Antibody Fv variants against a Flavobacteriaceae helix-turn-helix protein

The target was a helix-turn-helix protein from Flavobacteriaceae: MLTKSEENKILTELGKRVRELREQKNVTQYNLATDAEISKNQVGRLERGEYKVSIITLVKLGKALDVDFREFFKYL

The starting Fv, numbered sequentially along each chain, was: VH: QVQLVQSGAEVKKPGASVKVSCKAFGYSISDHTTHWVRQAPGQGLEWVGQIFRNRGKTRYAQKFQGRVTMTRDTSISTAYMELSRLRSDDTAVYYCARERKSSINVLDSWGQGTMVTVSS VL: DIQMTQSPSSVSASVGDRVTIACQASQYIGDNLNWYQQRPGKAPQLLIYAATNLESGVPSRFSGSGSGTDFTLTINSLQPEDFATYYCQQGWNLPVTFGGGTKLEIK

Folding the sequences together gives this model.
């Protein structure tokens, strides 16, 4: 059973990884949001670990960044 | 059949500029980040910079900031690197290279190289 | 900047030998370590990406291992066509950086 503390740690680490990959690709939060067809607010919240992102949203982000979406989990 | 074909060798004097072209065959250059890497005679490989697939944004190694410009023309599938204020230690073979799809800085196809010689 | 240190700088070996080339990163790079072969007068060619994955068309006698900061390229049963210089390269952070190269000479 996942505790709230465990959930928050997962989301924080995932958000940090999304930010790392976005920065490695030299993409702003605004441009990532545009390219992934999600809101800039969603990108910001995701990177701060502030919402439970869907797998479909991660696939959209991976396509926009030109990374395999499994990269988001590689170092968790 | 991915292939990158670069422009021919150049001989330049110090202070001049050079523009090297890199024409891509077998893929769309708008789908891949393009890198530029140089190799001085008898030396190793040195990254010069890249032009990202996303919006053609660029990033350059610090030692080339202010002297290098990377561009592309997607209508003719060609990338360019221009290096200005040339000096003798810019003498090198300059390679363009394609970044592998869905990767981070993996260079899976390289042009044949362009020798740039800077001499007085 | 991430410094990549290769050793040895050169190696001389016989056909059929097993050769190991080491590469060390100055900081953690995960598995984002690539290996290239450069034959004399030619452009580099990708051999191995993400530390362990063989690029298509590369002979199975080549293998890569390691993660974090310490990586190796191994050539099992060295062939005459393996005479070349080998480079490691990190793609973890910009600027992209290469090792100094290892020149492999066949006895």

Every structure and outcome described here was computed, and none was measured.

The first mutant carried heavy-chain R53F. Arg53 had formed a salt bridge with target Asp66 and hydrogen bonds to the backbone of target Lys63 and Ala64. The result was a loss of predicted affinity. The complex could not be modelled reliably, but a phenyl ring could have supplied neither the charge nor the hydrogen bonds.

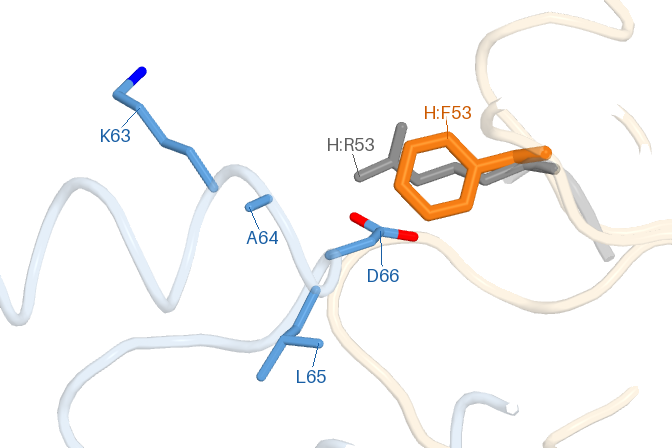
Heavy-chain R53F, with the old side chain in gray, the new in orange, and target Lys63, Ala64, Leu65 and Asp66 in blue. Here and below, any dashes link polar atoms that lie close in one sampled model; the text goes by what most predictions agree on, which may be fewer bonds.

Heavy-chain E99Q replaced a glutamate paired with target Lys25. Binding was predicted to go down, and no dependable structure emerged. Since glutamine nearly matches glutamate in shape, the missing charge was the likely cause.

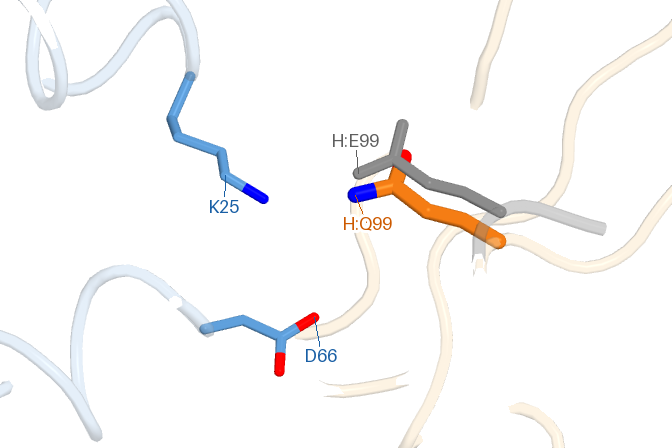
Heavy-chain E99Q beside target Lys25 and Asp66.

Heavy-chain R55G/S102G altered two loops. Arg55 had rested against target Asn31 and paired with target Asp35, while the Ser102 backbone had hydrogen-bonded to target Asp66. The model rated this a probably worse binder. Its placement was uncertain, and either lost contacts or the flexibility of glycine could have been responsible.

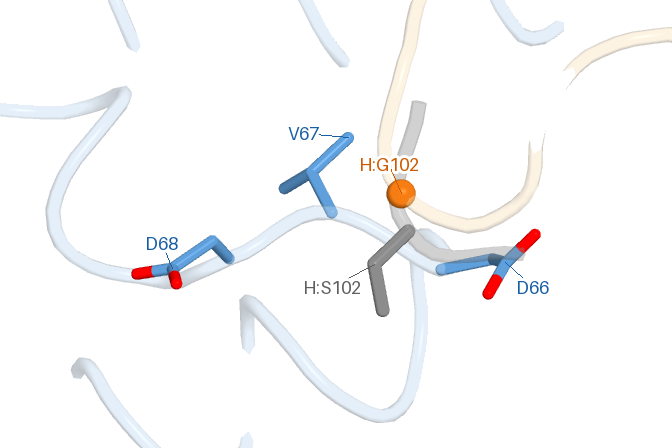
Heavy-chain S102G near target Asp66, Val67 and Asp68.

Heavy-chain R55T changed only the arginine facing target Asn31 and Asp35. Predicted affinity fell. The new contacts were unresolved, but short, neutral threonine could not have kept the salt bridge.

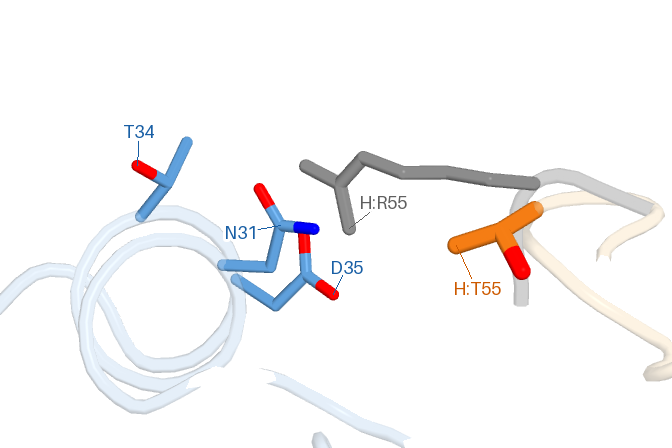
Heavy-chain R55T laid onto the parent's pose, with target Asn31, Thr34 and Asp35.

Heavy-chain R55M/T58L replaced that same arginine and a threonine that had grazed target Asn26. Computed binding went down, without a trustworthy structure. Methionine offered length without charge, which again suggested a need for the salt bridge, although T58L may have contributed.

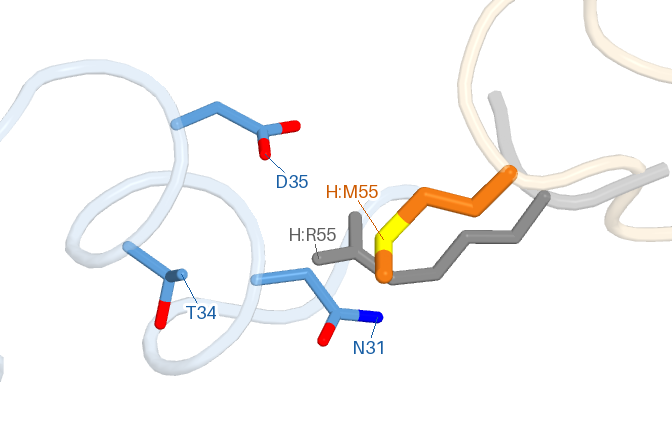
Heavy-chain R55M beside target Asn31, Thr34 and Asp35.

Heavy-chain I104Q exchanged a CDR-H3 isoleucine that lay against target Leu21. The prediction was for a probably weaker binder. No clear binding mode was found; a polar amide presumably made a poor partner for leucine.

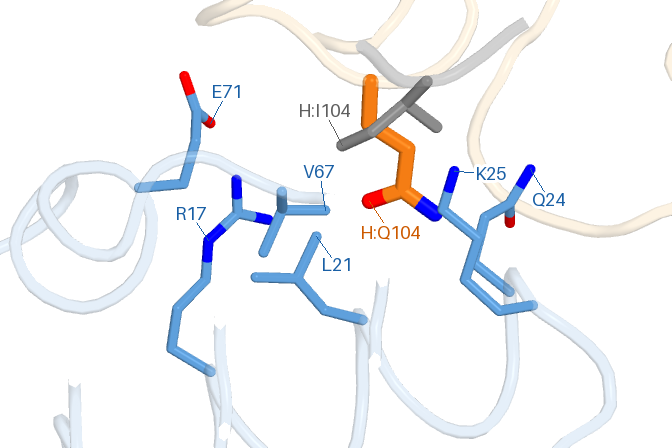
Heavy-chain I104Q among target Leu21, Gln24, Val67 and Glu71.

Heavy-chain E99L was combined with light-chain G30E. Glu99 had paired with target Lys25, and Gly30 had just brushed target Tyr75. Predicted affinity dropped, and the geometry remained uncertain. Removal of the Glu99 charge was a plausible cause, given E99Q, but the effect of G30E could not be separated.

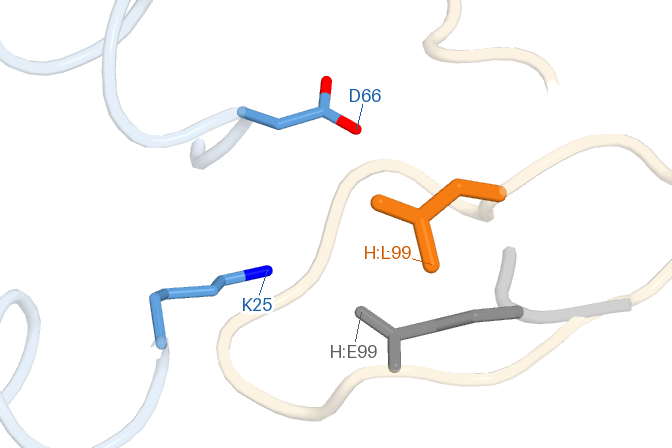
Heavy-chain E99L beside target Lys25 and Asp66.

Light-chain G30F changed only that glycine at the edge of target Tyr75. Binding was predicted to go up, and this mutant became the parent sequence. Phe30 lay against Tyr75, probably burying aromatic surface that glycine could not cover. Light-chain Asn32 also gained a hydrogen bond to Tyr75 and light-chain Trp92 met target Glu20, while heavy-chain Arg53 lost its salt bridge to target Asp66.

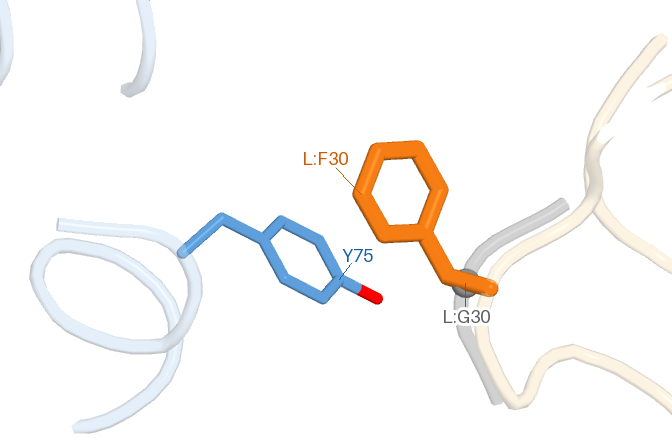
Light-chain G30F next to target Tyr75.

Heavy-chain S103G replaced a serine whose backbone had hydrogen-bonded to target Lys25 in the starting complex. It was modelled as probably a far worse binder and could not be placed with confidence. The contacts did not explain this, since glycine retains the backbone groups; a looser CDR-H3 was one possibility.

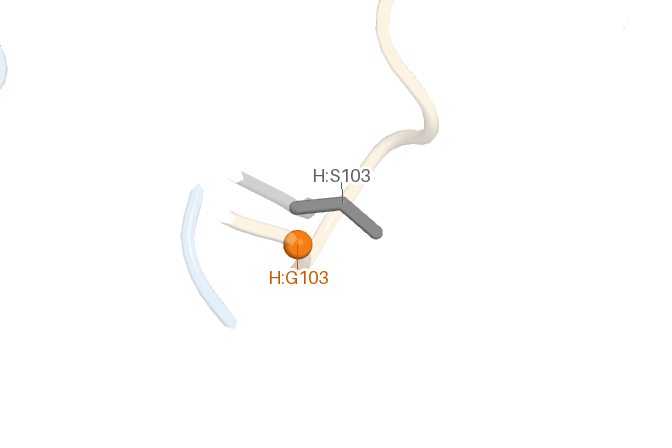
Heavy-chain S103G, with no target residue near enough to be drawn.

Light-chain D31L replaced an aspartate that had formed a salt bridge with target Lys74 and a hydrogen bond with target Tyr75. The loss of predicted affinity was large. No reliable structure resulted, but the inability of a leucine side chain to make either interaction was the likely reason.

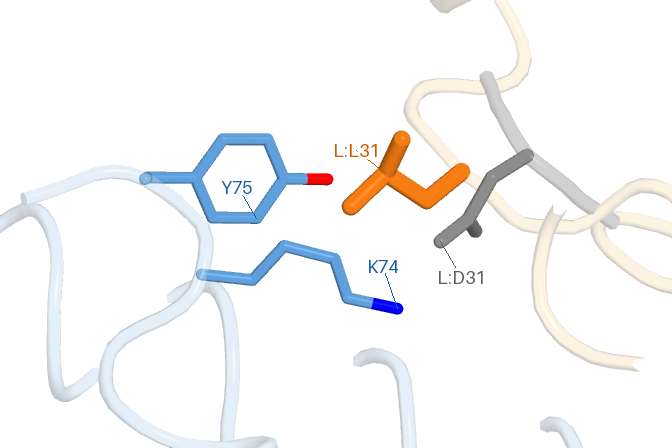
Light-chain D31L beside target Lys74 and Tyr75.

Heavy-chain I104L moved the branch point of a side chain that, in the current parent, touched target Gln24 and Val67. Computed binding rose sharply, and the substitution joined G30F in the parent sequence. Leu104 reached target Leu21 and Glu71, and heavy-chain Phe52 left target Asn26 for Val27, Leu65 and Asp66. Heavy-chain Arg53 and Asn54 gave up contacts with target Ala64 and Val27, respectively. Leucine's shape probably let both loops settle better against nonpolar surface.

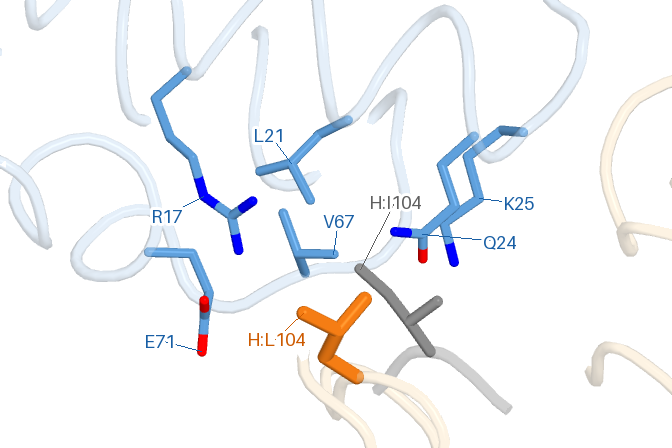
Heavy-chain I104L among target Leu21, Gln24, Val67 and Glu71.

Heavy-chain L104F put a ring where leucine had met target Leu21 and Glu71. The prediction was for a probably much weaker binder. Its contacts could not be established, but phenylalanine may have been too bulky for the site.

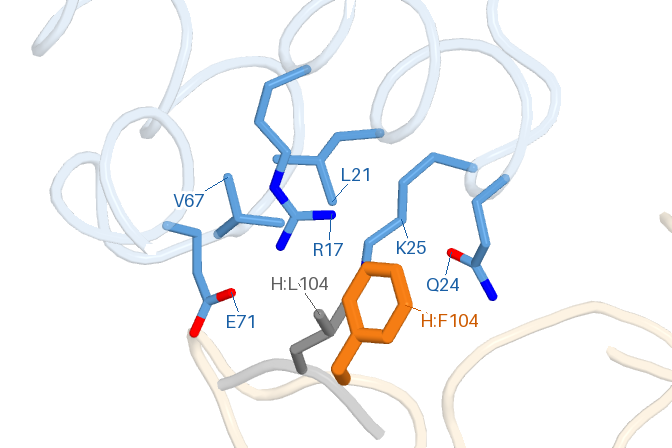
Heavy-chain L104F among target Leu21, Gln24, Val67 and Glu71.

Heavy-chain F52K replaced the ring lying across target Lys25, Val27, Leu65 and Asp66. Predicted affinity fell steeply, with no settled geometry. Lysine presumably sacrificed broad nonpolar contact while bringing a like charge close to Lys25.

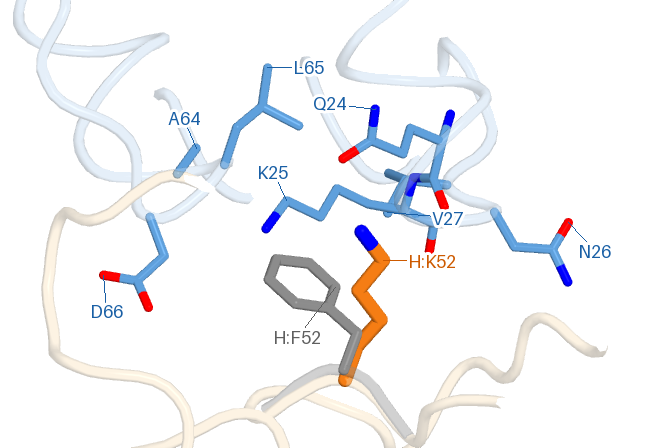
Heavy-chain F52K laid onto the parent's pose, with target Lys25, Val27, Leu65 and Asp66.

Heavy-chain R55G/S102G was then made in the newer parent. Arg55 still engaged target Asn31 and Asp35, and the Ser102 backbone bonded to target Asp66 and the backbone of Asp68. Binding was predicted to go down. Gly102 kept both hydrogen bonds, whereas Gly55 made no lasting contact. Heavy-chain Phe52 also lost target Leu65 and Asp66, and heavy-chain Asn54 lost its bond to the target Ala64 backbone. This suggested a disturbed CDR-H2, although neither substitution was tested alone.

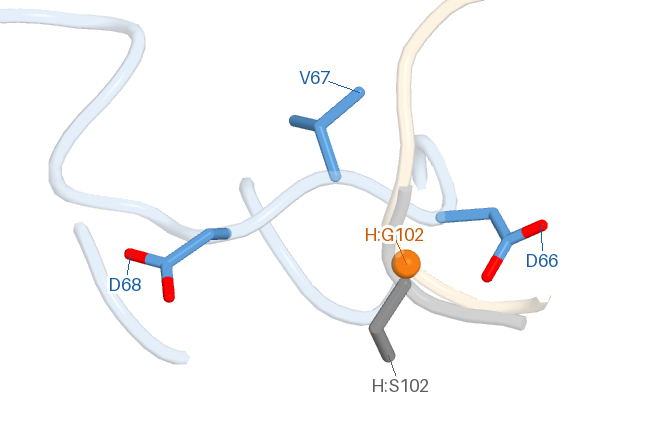
Heavy-chain S102G near target Asp66, Val67 and Asp68.

Heavy-chain L104V shortened the side chain touching target Leu21 and Glu71. The model rated it probably a far worse binder. Val104 met target Gln24 instead, and heavy-chain Phe52 slid from target Val27, Leu65 and Asp66 back to Asn26. Heavy-chain Arg53 and Arg59 regained hydrogen bonds to target Ala64 and Asn26, respectively. The arrangement resembled that seen with isoleucine, suggesting that branching next to the backbone suited this site less well.

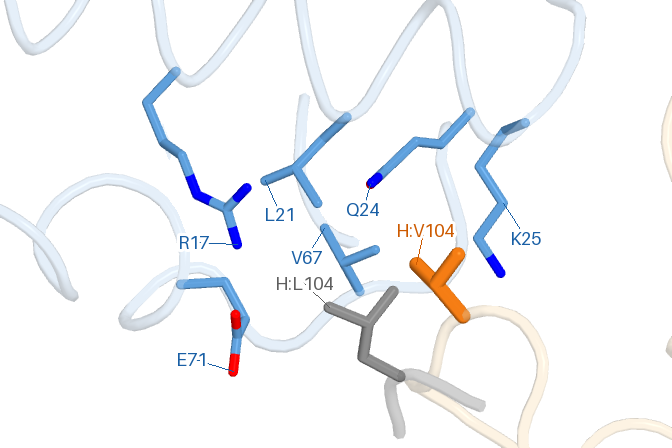
Heavy-chain L104V among target Leu21, Gln24, Val67 and Glu71.

Heavy-chain K57T was combined with light-chain N32H. Lys57 had leaned on target Asn26, and Asn32 had only skimmed target Glu71 and Lys74. The gain in predicted affinity was large, and both substitutions entered the parent sequence. Thr57 kept the Asn26 contact and hydrogen-bonded to the target Lys25 backbone, while His32 hydrogen-bonded to Glu71. Heavy-chain Leu104 shifted from target Glu71 to Val67, and light-chain Phe30 regained contact with target Tyr75. Either new hydrogen bond could have helped, so neither substitution could take sole credit.

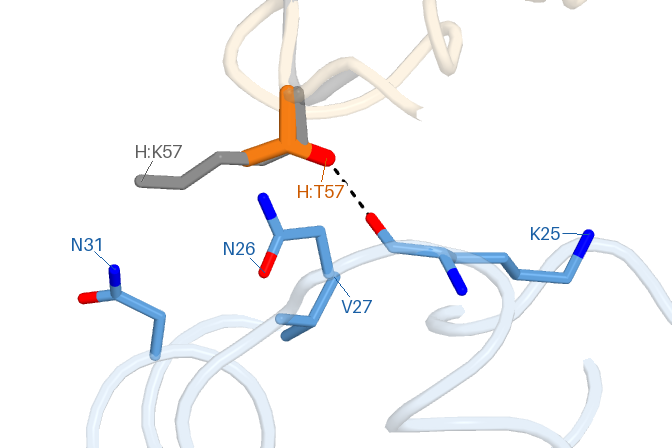
Heavy-chain K57T beside target Lys25, Asn26, Val27 and Asn31.

Heavy-chain F52E/T57W replaced the ring spanning target Lys25, Val27, Leu65 and Asp66, and the threonine engaging target Lys25 and Asn26. Computed binding went down sharply. Glu52 scarcely reached Lys25, and Trp57 lay against Asn26 and Val27 without threonine's hydrogen bond. Heavy-chain Asn54, Thr58 and Arg59 lost contacts, although heavy-chain Lys101 paired with target Asp66 and heavy-chain Arg53 bonded to the target Ala64 backbone. Loss of the ring was a plausible cause, as in F52K, but tryptophan's bulk may also have mattered.

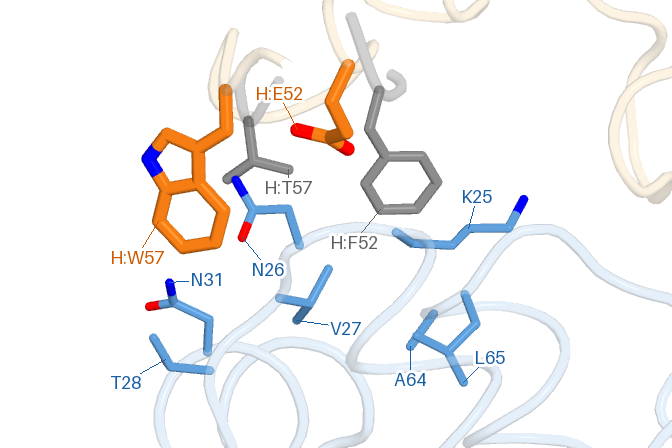
Heavy-chain F52E/T57W with target Lys25, Asn26, Val27 and Leu65.

The best design carried heavy-chain K57T/I104L and light-chain G30F/N32H. Its interface was modelled with confidence, and it was predicted to bind far better than the starting Fv. Its sequence was: VH: QVQLVQSGAEVKKPGASVKVSCKAFGYSISDHTTHWVRQAPGQGLEWVGQIFRNRGTTRYAQKFQGRVTMTRDTSISTAYMELSRLRSDDTAVYYCARERKSSLNVLDSWGQGTMVTVSS VL: DIQMTQSPSSVSASVGDRVTIACQASQYIFDHLNWYQQRPGKAPQLLIYAATNLESGVPSRFSGSGSGTDFTLTINSLQPEDFATYYCQQGWNLPVTFGGGTKLEIK

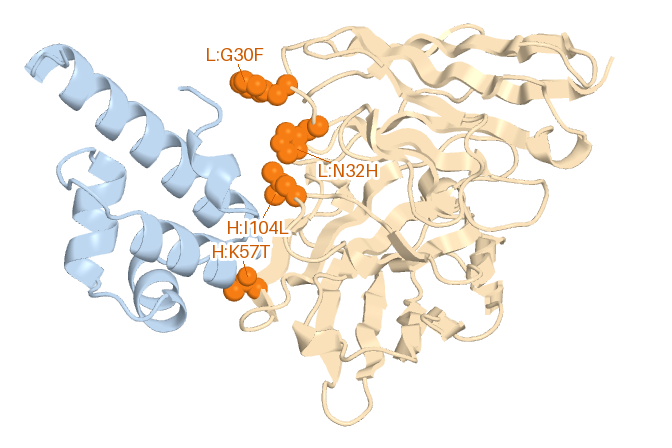
The whole final complex, with the target in pale blue, the binder in pale orange, and side chains differing from the start as orange spheres.

Overall, the predictions favored closely fitted nonpolar contacts supported by complementary charges. The preferred nonpolar residues were heavy-chain Leu104 against target Leu21 and Val67, heavy-chain Phe52 over target Val27 and Leu65, and light-chain Phe30 against target Tyr75. The favored charges were heavy-chain Arg53 and Arg55 opposite target Asp66 and Asp35, heavy-chain Glu99 opposite target Lys25, and light-chain Asp31 opposite target Lys74. Hydrogen-bonding heavy-chain Thr57 and light-chain His32 were favored as a pair. The predictions argued against neutralizing those charges and, in the heavy chain, against a charged residue at 52, glycine at 103, and a polar, aromatic or beta-branched side chain at 104.